Target, a bacterial polymerase nucleotidyl transferase domain-containing protein: MTDQQTNDILIELKNKILQKYKLTEMRLFGSRARGDSGRHSDIDIFVRISDVNRATEEAVFDLAYETELAYNCLIDIFVFDDKALGGIHFWTPVYQNILREGLVI

Starting binder, a nanobody (VHH): EVQLVESGGGVVQPGGSLRLSCAASGFRFRYYVMAWYRQAAGIERELIASISTARYIDYVDSVKGRFTISRDNSENTMYLQMNSLRAEDTGLYYCARIGFYDGPYIFWGQGTLVTVSS

This is the structural model for those sequences.
Amino acid sequence: MTDQQTNDILIELKNKILQKYKLTEMRLFGSRARGDSGRHSDIDIFVRISDVNRATEEAVFDLAYETELAYNCLIDIFVFDDKALGGIHFWTPVYQNILREGLVI
Amino acid sequence: EVQLVESGGGVVQPGGSLRLSCAASGFRFRYYVMAWYRQAAGIERELIASISTARYIDYVDSVKGRFTISRDNSENTMYLQMNSLRAEDTGLYYCARIGFYDGPYIFWGQGTLVTVSS
């Protein structure tokens, strides 16, 4: 999968989320953001959404799944909201890594 | 219906090995952070290992180098390979699905008992 194809997928997913939710940030991270991905590498995505709850999380995962089917790709998506930190120590290292490496979309 | 079913617990001598499994159903397993917790008698459950994708794995210091967490998304199954077991590893081991979150949103399995005794 090329960098352009990755960008097209990210924009489509971003637009789908924006139709339903207050998406405040989206980043690509991991190997595709670093430029060391293979053809079949996962697309690692971070999204920040206002007022996240279990239903929001499940809906975003459904949108990611639909996108995987449409493009024959694998998406790993992290959904974040500061209010949803049910163990700040658990999420802080992942979030700091995304801020350090993640490309804003 | 969301289910997490642990298996593979048992009685083992110090220095031995066990492999725990957690079979998941009723949700899109691949998108969730999964974790193993353990609970010794009289102590709160403690996180011992977590895995989001194969690239984001974390362990508590006391199990690093001895335990290996893994997942097979095609089988909706998470594993814990436990080597060099010690008496202090005795406890009830829980599979957990971790979502967005405060603490009440962790979905727990029923647990599988590991007993390390000479």
């Amino acid at each position: 999968m090329t960098d352009q194809q990755t960008n097209d997928i990210l924009i489509e997913l971003k637009n789908k989320i924006l139709q339903k939710y207050k998406l405040t940030e989206m980043r690509l991270f991991g190997s595709r953001a670093r430029g060391d991905s293979g053809r079949h590498s996962d697309i690692d995505i971070f999204v920040r959404i206002s007022d996240v709850n279990r239903a929001t999380e499940e809906a975003v995962f459904d949108l990611a799944y639909e996108t995987e089917l449409a493009y024959n790709c694998l998406i790993d998506i992290f959904v974040f909201d500061d209010k949803a930190l049910g163990g700040i120590h658990f999420w802080t290292p992942v979030y700091q890594n995304i801020l350090r490496e993640g490309l804003v979309i | 219906e969301v289910q997490l079913v642990e298996s593979g617990g048992g009685v083992v001598q110090p220095g031995g090995s066990l492999r725990l499994s957690c079979a998941a159903s009723g949700f899109r397993f691949r998108y969730y952070v999964m974790a193993w917790y353990r609970q010794a008698a009289g102590i709160e459950r403690e996180l011992i290992a977590s895995i989001s994708t194969a690239r984001y794995i974390d362990y508590v210091d006391s199990v690093k180098g001895r335990f290996t967490i893994s997942r097979d998304n095609s089988e909706n199954t998470m594993y814990l390979q436990m080597n060099s077991l010690r008496a202090e590893d005795t406890g009830l081991y829980y599979c957990a699905r971790i979502g967005f979150y405060d603490g009440p949103y962790i979905f727990w399995g029923q647990g599988t008992l590991v007993t390390v005794s000479s």

The site combined a helical face of the target (Glu57, Phe61, Asp62, Tyr65, Glu68), a strand running from Leu74 to Asp81, and a loop bearing Phe90 and Trp91. It thus offered acidic side chains, aromatic surfaces and accessible backbone. Residues are numbered sequentially along each chain, not by an antibody scheme. All structures and binding outcomes described here were computed, not measured.

Tyr31Val, in CDR1, was expected to be a much weaker binder than the starting design, which served as the baseline. The tyrosine had rested against target Phe61, Ala64, Tyr65, Glu68 and Ile77, hydrogen bonding to Glu68 and the Tyr65 backbone. The mutant could not be placed reliably, probably because valine lacks both the reach and the hydroxyl.

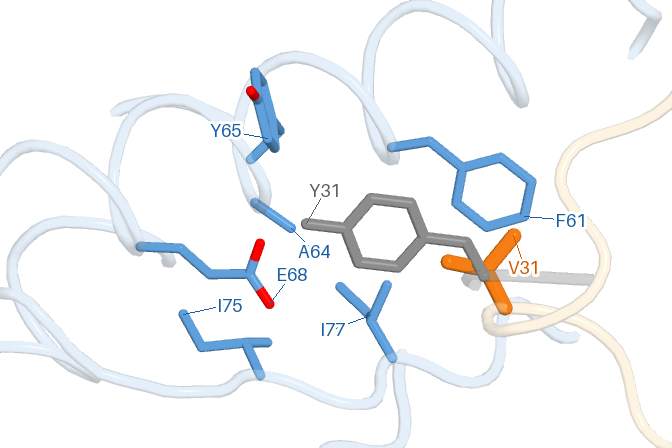
Tyr31Val, with the old side chain in gray, the new one in orange, and target residues including Phe61, Tyr65 and Glu68 in blue. These views use one predicted model apiece and draw its polar contacts as dashes; the text follows the consensus of the predictions, so the two can differ.

For Tyr32Trp, the predicted effect was neutral. The larger ring kept the contact with target Phe61 and also reached Glu58, but the added surface brought no evident benefit, and the tyrosine was retained.

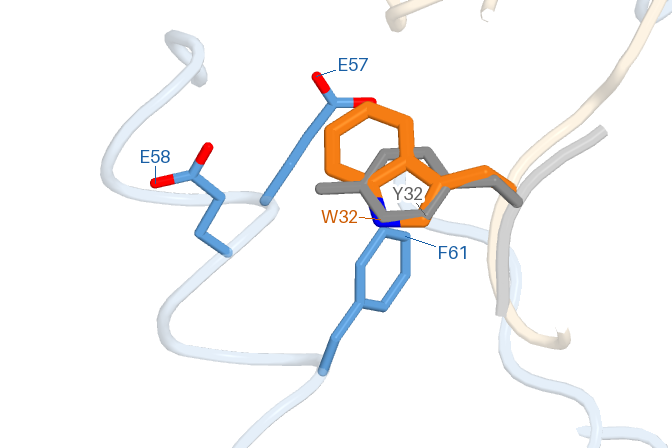
Tyr32Trp beside target Glu57, Glu58 and Phe61.

Asp102Ala, in CDR3, left predicted binding about the same. The aspartate had only grazed target Gly86, and alanine made no lasting contact, consistent with a peripheral position. Binder Arg55 lost its salt bridge to target Asp44, and binder Phe100 its contact with target Val79, at no apparent cost.

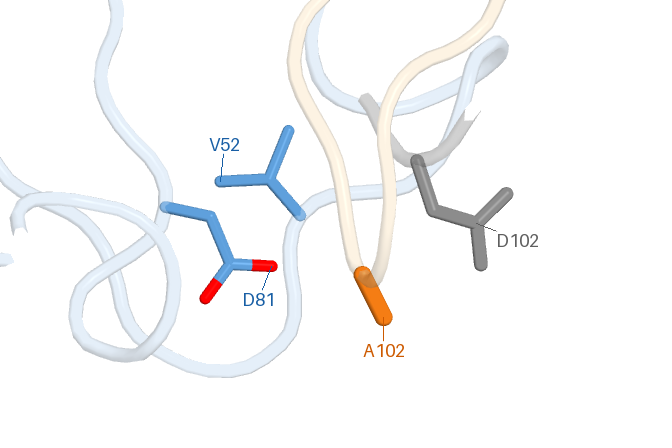
Asp102Ala near target Val52 and Asp81, with the old binder laid onto the new pose.

Arg30Tyr had a strongly negative predicted effect. The CDR1 arginine had formed salt bridges with target Glu68 and Asp76 and a hydrogen bond to the Ile75 backbone. With tyrosine, no dependable binding mode emerged, suggesting that a neutral ring could not replace a cation in this acidic patch.

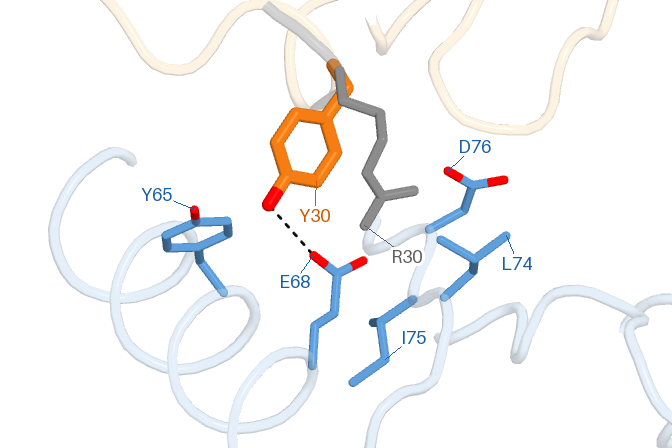
Arg30Tyr with target Glu68, Ile75 and Asp76.

Ser50Ile+Phe100Ile was expected to be a weaker binder. Binder position 50 stayed against target Phe90, while position 100 lost its backbone hydrogen bond to target Glu57 and its contact with Val79, lying against Phe80, Ala84 and Ile88. The binder shifted, so that its Tyr101 engaged target Glu57, Val79 and Asp81 and its Leu47 left target Phe90. Either mutation could have caused the decline.

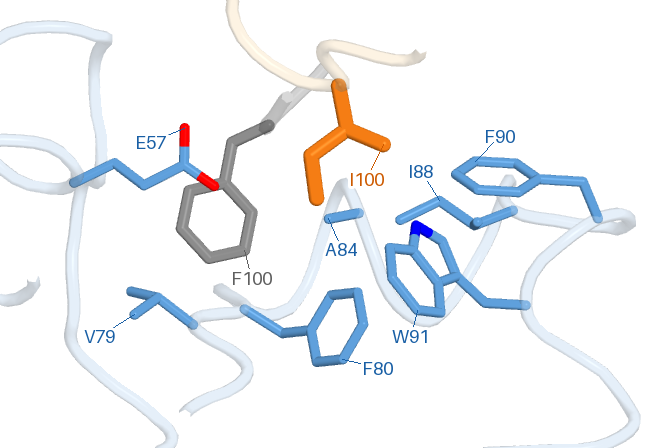
Phe100Ile among target Glu57, Val79, Phe80, Ala84 and Ile88.

The predicted effect of Arg28Val+Thr53Lys was strongly negative. In the baseline, binder Arg28 paired with target Asp62 and lay against Tyr65, while binder Thr53 touched target Asp76. The mutant's placement was too uncertain to distinguish a lost salt bridge from crowding by the long lysine.

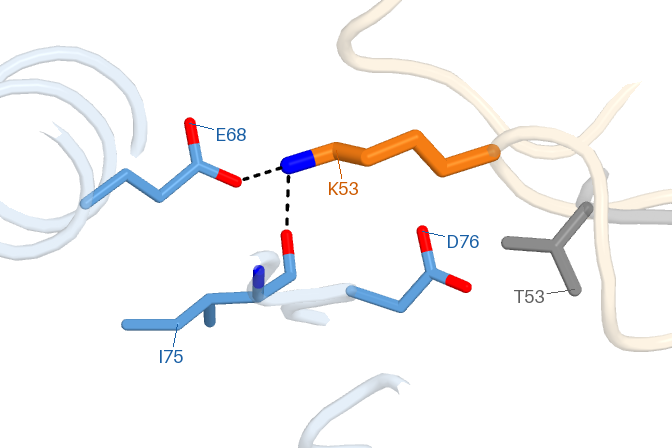
Thr53Lys near target Glu68, Ile75 and Asp76.

Arg30Lys+Pro104Ile was expected to be a stronger binder and became the baseline. Lysine kept the salt bridge to target Glu68 and the hydrogen bond to the Ile75 backbone, although it gave up Asp76. In CDR3, isoleucine reached target Phe90, where proline had made no persistent contact. This hydrophobic packing plausibly supplied the gain, but the mutations were not tested separately.

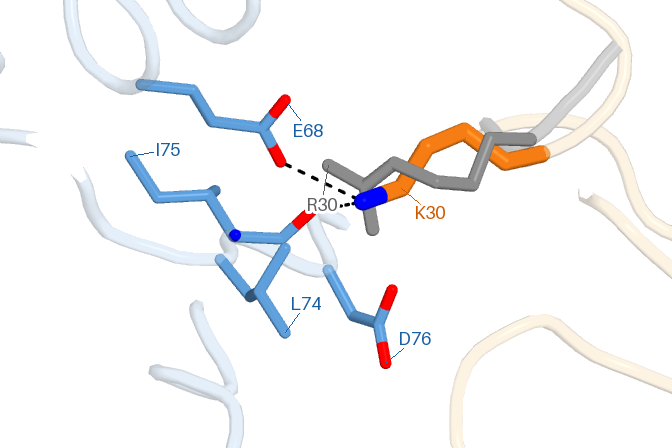
Arg30Lys with target Glu68, Leu74, Ile75 and Asp76.

For Lys30Ser, the predicted effect was strongly negative. The short, neutral serine held neither target Glu68 nor the Ile75 backbone, and binder Tyr56 also lost contact with target Asn97. Together with the tyrosine mutant, this implied that position 30 needed a long, positively charged side chain.

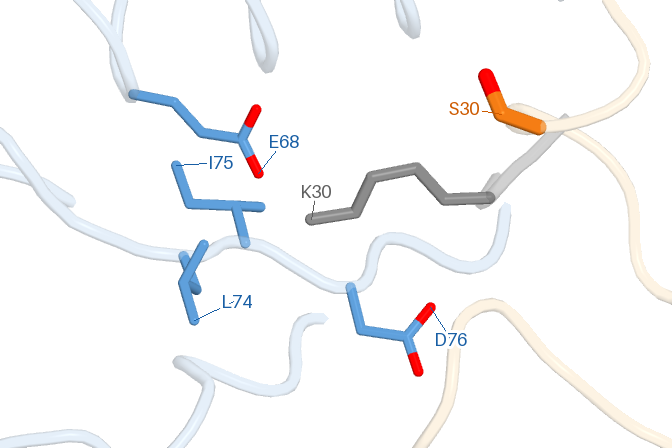
Lys30Ser facing target Glu68, Ile75 and Asp76.

Arg28Ala+Phe100Ile was expected to bind more weakly. Alanine gave up the salt bridge to target Asp62 and the packing against Tyr65. Isoleucine preserved the backbone hydrogen bond to target Glu57 and the contact with Trp91, but exchanged Phe80 for Ala84. Both changes may have contributed.

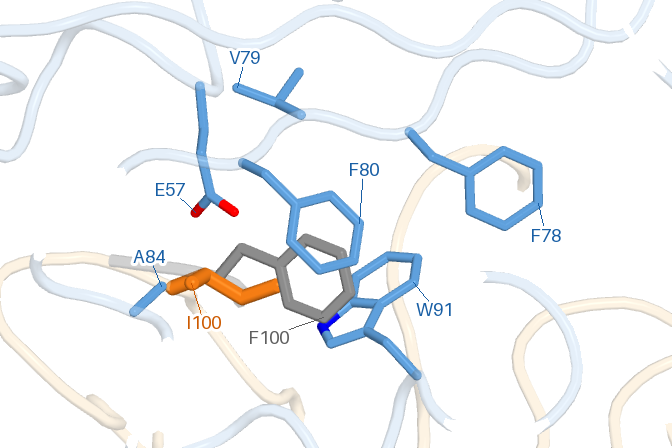
Phe100Ile with target Glu57, Phe80, Ala84 and Trp91.

Tyr31Gln had a large negative predicted effect. No reliable complex was obtained once the ring spanning target Phe61, Ala64, Tyr65 and Ile77 was removed. Glutamine can form hydrogen bonds, so polarity alone appeared insufficient at this position.

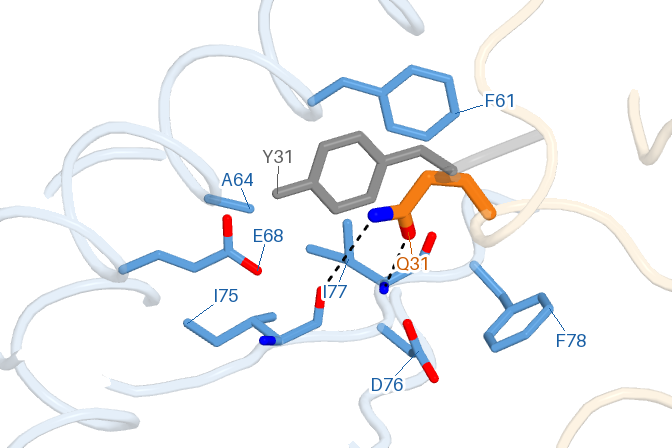
Tyr31Gln among target Phe61, Ala64, Glu68 and Ile77.

A much weaker binder was expected from Tyr56Asn, in CDR2. The baseline tyrosine lay against target Val94 and Asn97, whereas the mutant had no well-defined position on the target. The small amide probably could not replace the ring's broad packing surface.

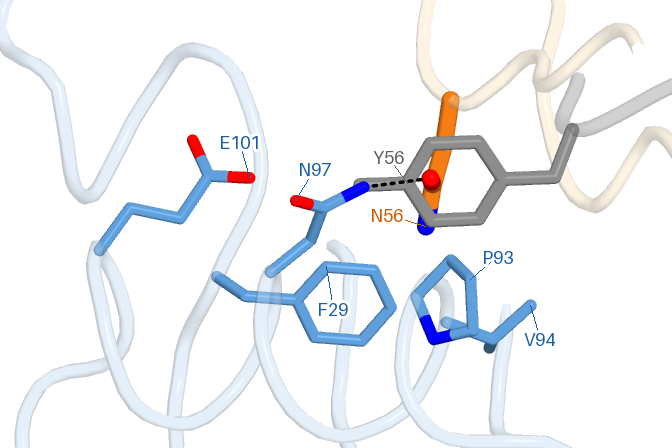
Tyr56Asn near target Phe29, Val94 and Asn97.

The predicted effect of Tyr56His+Ile104Trp was strongly negative. Histidine kept target Val94 but lost Asn97, and tryptophan settled against target Gly87 and Ile88 instead of Phe90. A new contact between binder Tyr32 and target Glu57 did not compensate, and the share of each mutation remained unresolved.

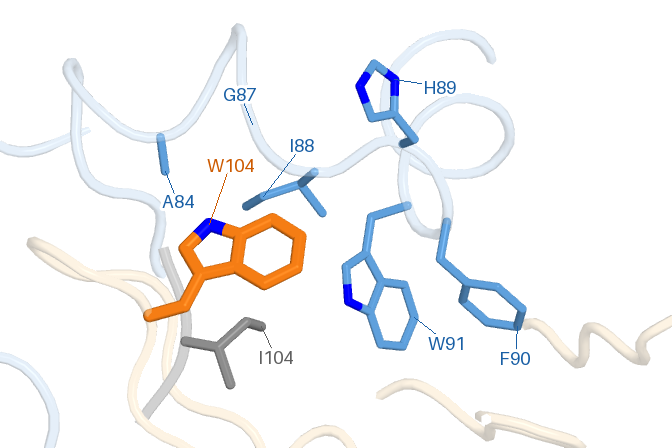
Ile104Trp beside target Gly87, Ile88, Phe90 and Trp91.

Ser52Lys, in CDR2, had a positive predicted effect and was carried forward. Serine had touched only target Phe78. Lysine kept that contact and added a salt bridge to Asp76 and a hydrogen bond to the Ile77 backbone, its long chain suiting a strand that was both aromatic and acidic. Binder Asp58 also replaced binder Leu47 against target Phe90. The gains apparently outweighed the lost contacts of binder Thr53 and Tyr56 with target Asp76 and Asn97, respectively.

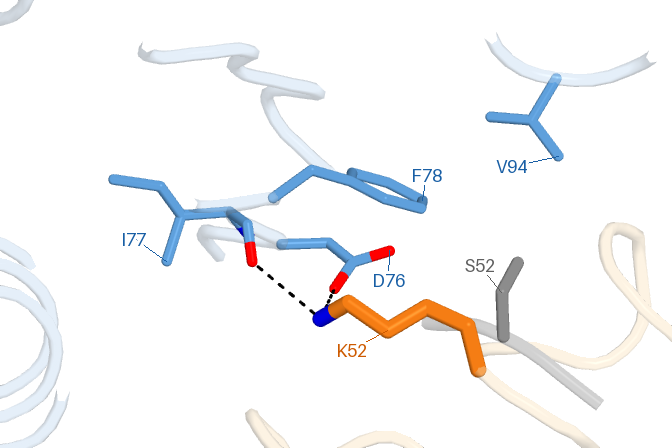
Ser52Lys with target Asp76, Ile77 and Phe78.

Val33Lys+Phe100Ser was expected to bind about as well as the baseline and was not kept. Lysine abandoned the valine's packing against target Phe90 and Trp91. Serine lost the ring's contacts with target Ile88 and Trp91, but touched Val79 and added hydrogen bonds to Glu57 and the Val79 backbone. Among other adjustments, binder Tyr101 reached target Asp81 and binder Lys52 lost its salt bridge. Gains and losses may have cancelled.

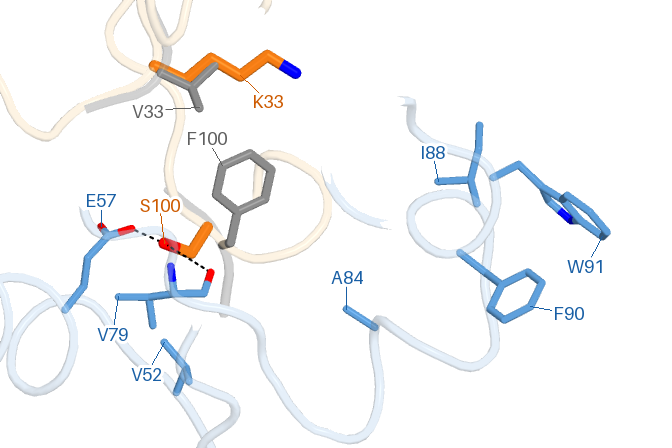
Val33Lys+Phe100Ser with target Glu57, Val79, Phe90 and Trp91.

With Tyr31Arg, a much weaker binder was expected. Arginine formed a salt bridge with target Glu68, bonded to the Ile75 backbone and still touched Phe61, but lost Ala64, Tyr65 and Ile77. Even a complementary charge therefore seemed a poor substitute for the tyrosine's fit between helix and strand.

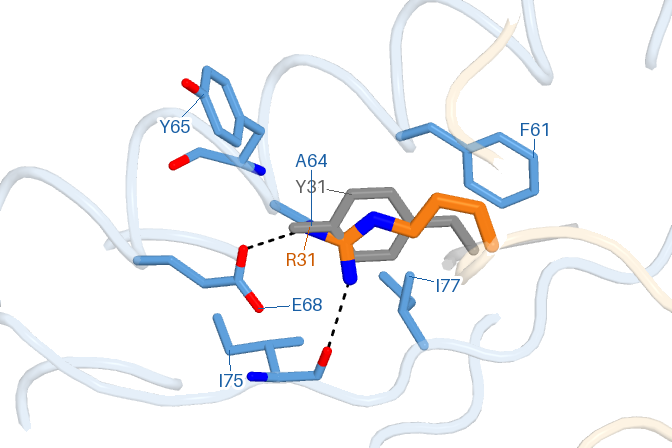
Tyr31Arg among target Phe61, Tyr65, Glu68 and Ile75.

Arg28Ile+Arg55Ser had a negative predicted effect. Isoleucine lay against target Phe61 and Tyr65 but could not pair with Asp62. Serine removed a positive charge from near target Arg34 and made no stable contact itself. Relieving that repulsion would ordinarily help, so the lost salt bridge was a plausible cause, though it was not isolated.

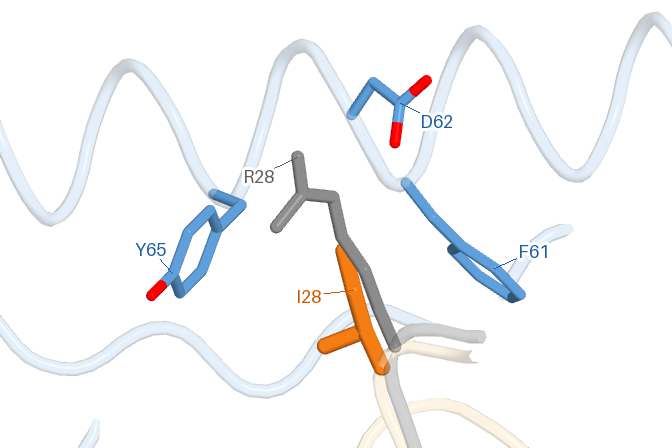
Arg28Ile beside target Phe61, Asp62 and Tyr65.

Gly99Ser, in CDR3, was expected to be a stronger binder and became the baseline. Glycine had only brushed target Glu57, whereas serine hydrogen bonded to it, which may have steadied the loop. Binder Tyr32, Leu47 and Thr53 gained contacts with target Glu57, Phe90 and Asp76, respectively. Binder Val33 and Asp58 left target Phe90, and binder Arg55 no longer sat near target Arg34.

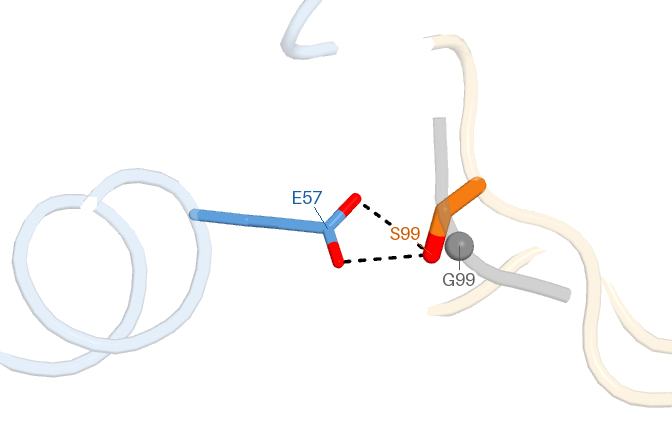
Gly99Ser with target Glu57.

For Phe100Trp, the predicted effect was negative. Tryptophan kept target Phe90 and Trp91 but lost Phe80 and a backbone-to-backbone hydrogen bond with Asp81, suggesting that the larger ring fitted less well. Binder Lys30 regained its bond to the target Ile75 backbone, but binder Arg55 lost a salt bridge to target Asp76, and binder Tyr56 a hydrogen bond to target Asp44.

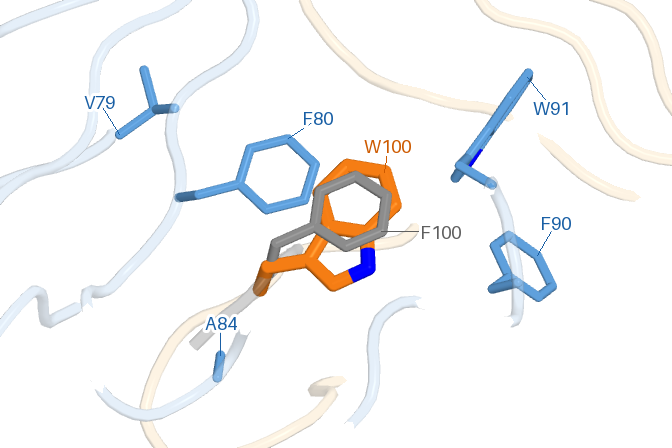
Phe100Trp among target Phe80, Phe90 and Trp91.

The best design overall carried Arg30Lys+Ser52Lys+Gly99Ser+Pro104Ile. It was expected to be a much stronger binder than the start, and its interface was modelled with confidence.

Best design: EVQLVESGGGVVQPGGSLRLSCAASGFRFKYYVMAWYRQAAGIERELIASIKTARYIDYVDSVKGRFTISRDNSENTMYLQMNSLRAEDTGLYYCARISFYDGIYIFWGQGTLVTVSS

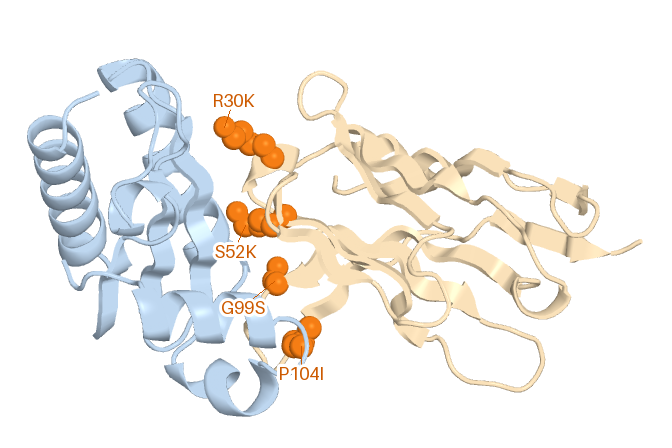
The whole final complex, with the target in pale blue, the binder in pale orange, and side chains that differ from the start as orange spheres.

Taken together, the predictions favored a binder that met the target's acidic residues with long cations and covered its hydrophobic surfaces with well-fitted side chains. The clearest requirements were binder Tyr31 between the helix and strand, lysine or arginine at position 30 facing target Glu68, and binder Tyr56 near target Val94. Single mutations also supported binder Lys52 against target Asp76, and binder Ser99 as a small hydrogen-bonding partner for target Glu57. Support for binder Arg28 at target Asp62, and for binder Ile104 at target Phe90, came only from paired mutations.

The predictions disfavored valine, glutamine or arginine at binder position 31, loss of charge at position 30, and smaller polar residues at position 56. Extra bulk did not help, as tryptophan was neutral at position 32 and unfavorable at position 100. Phenylalanine remained the best-supported choice at position 100, although serine was tolerated there in one double mutant.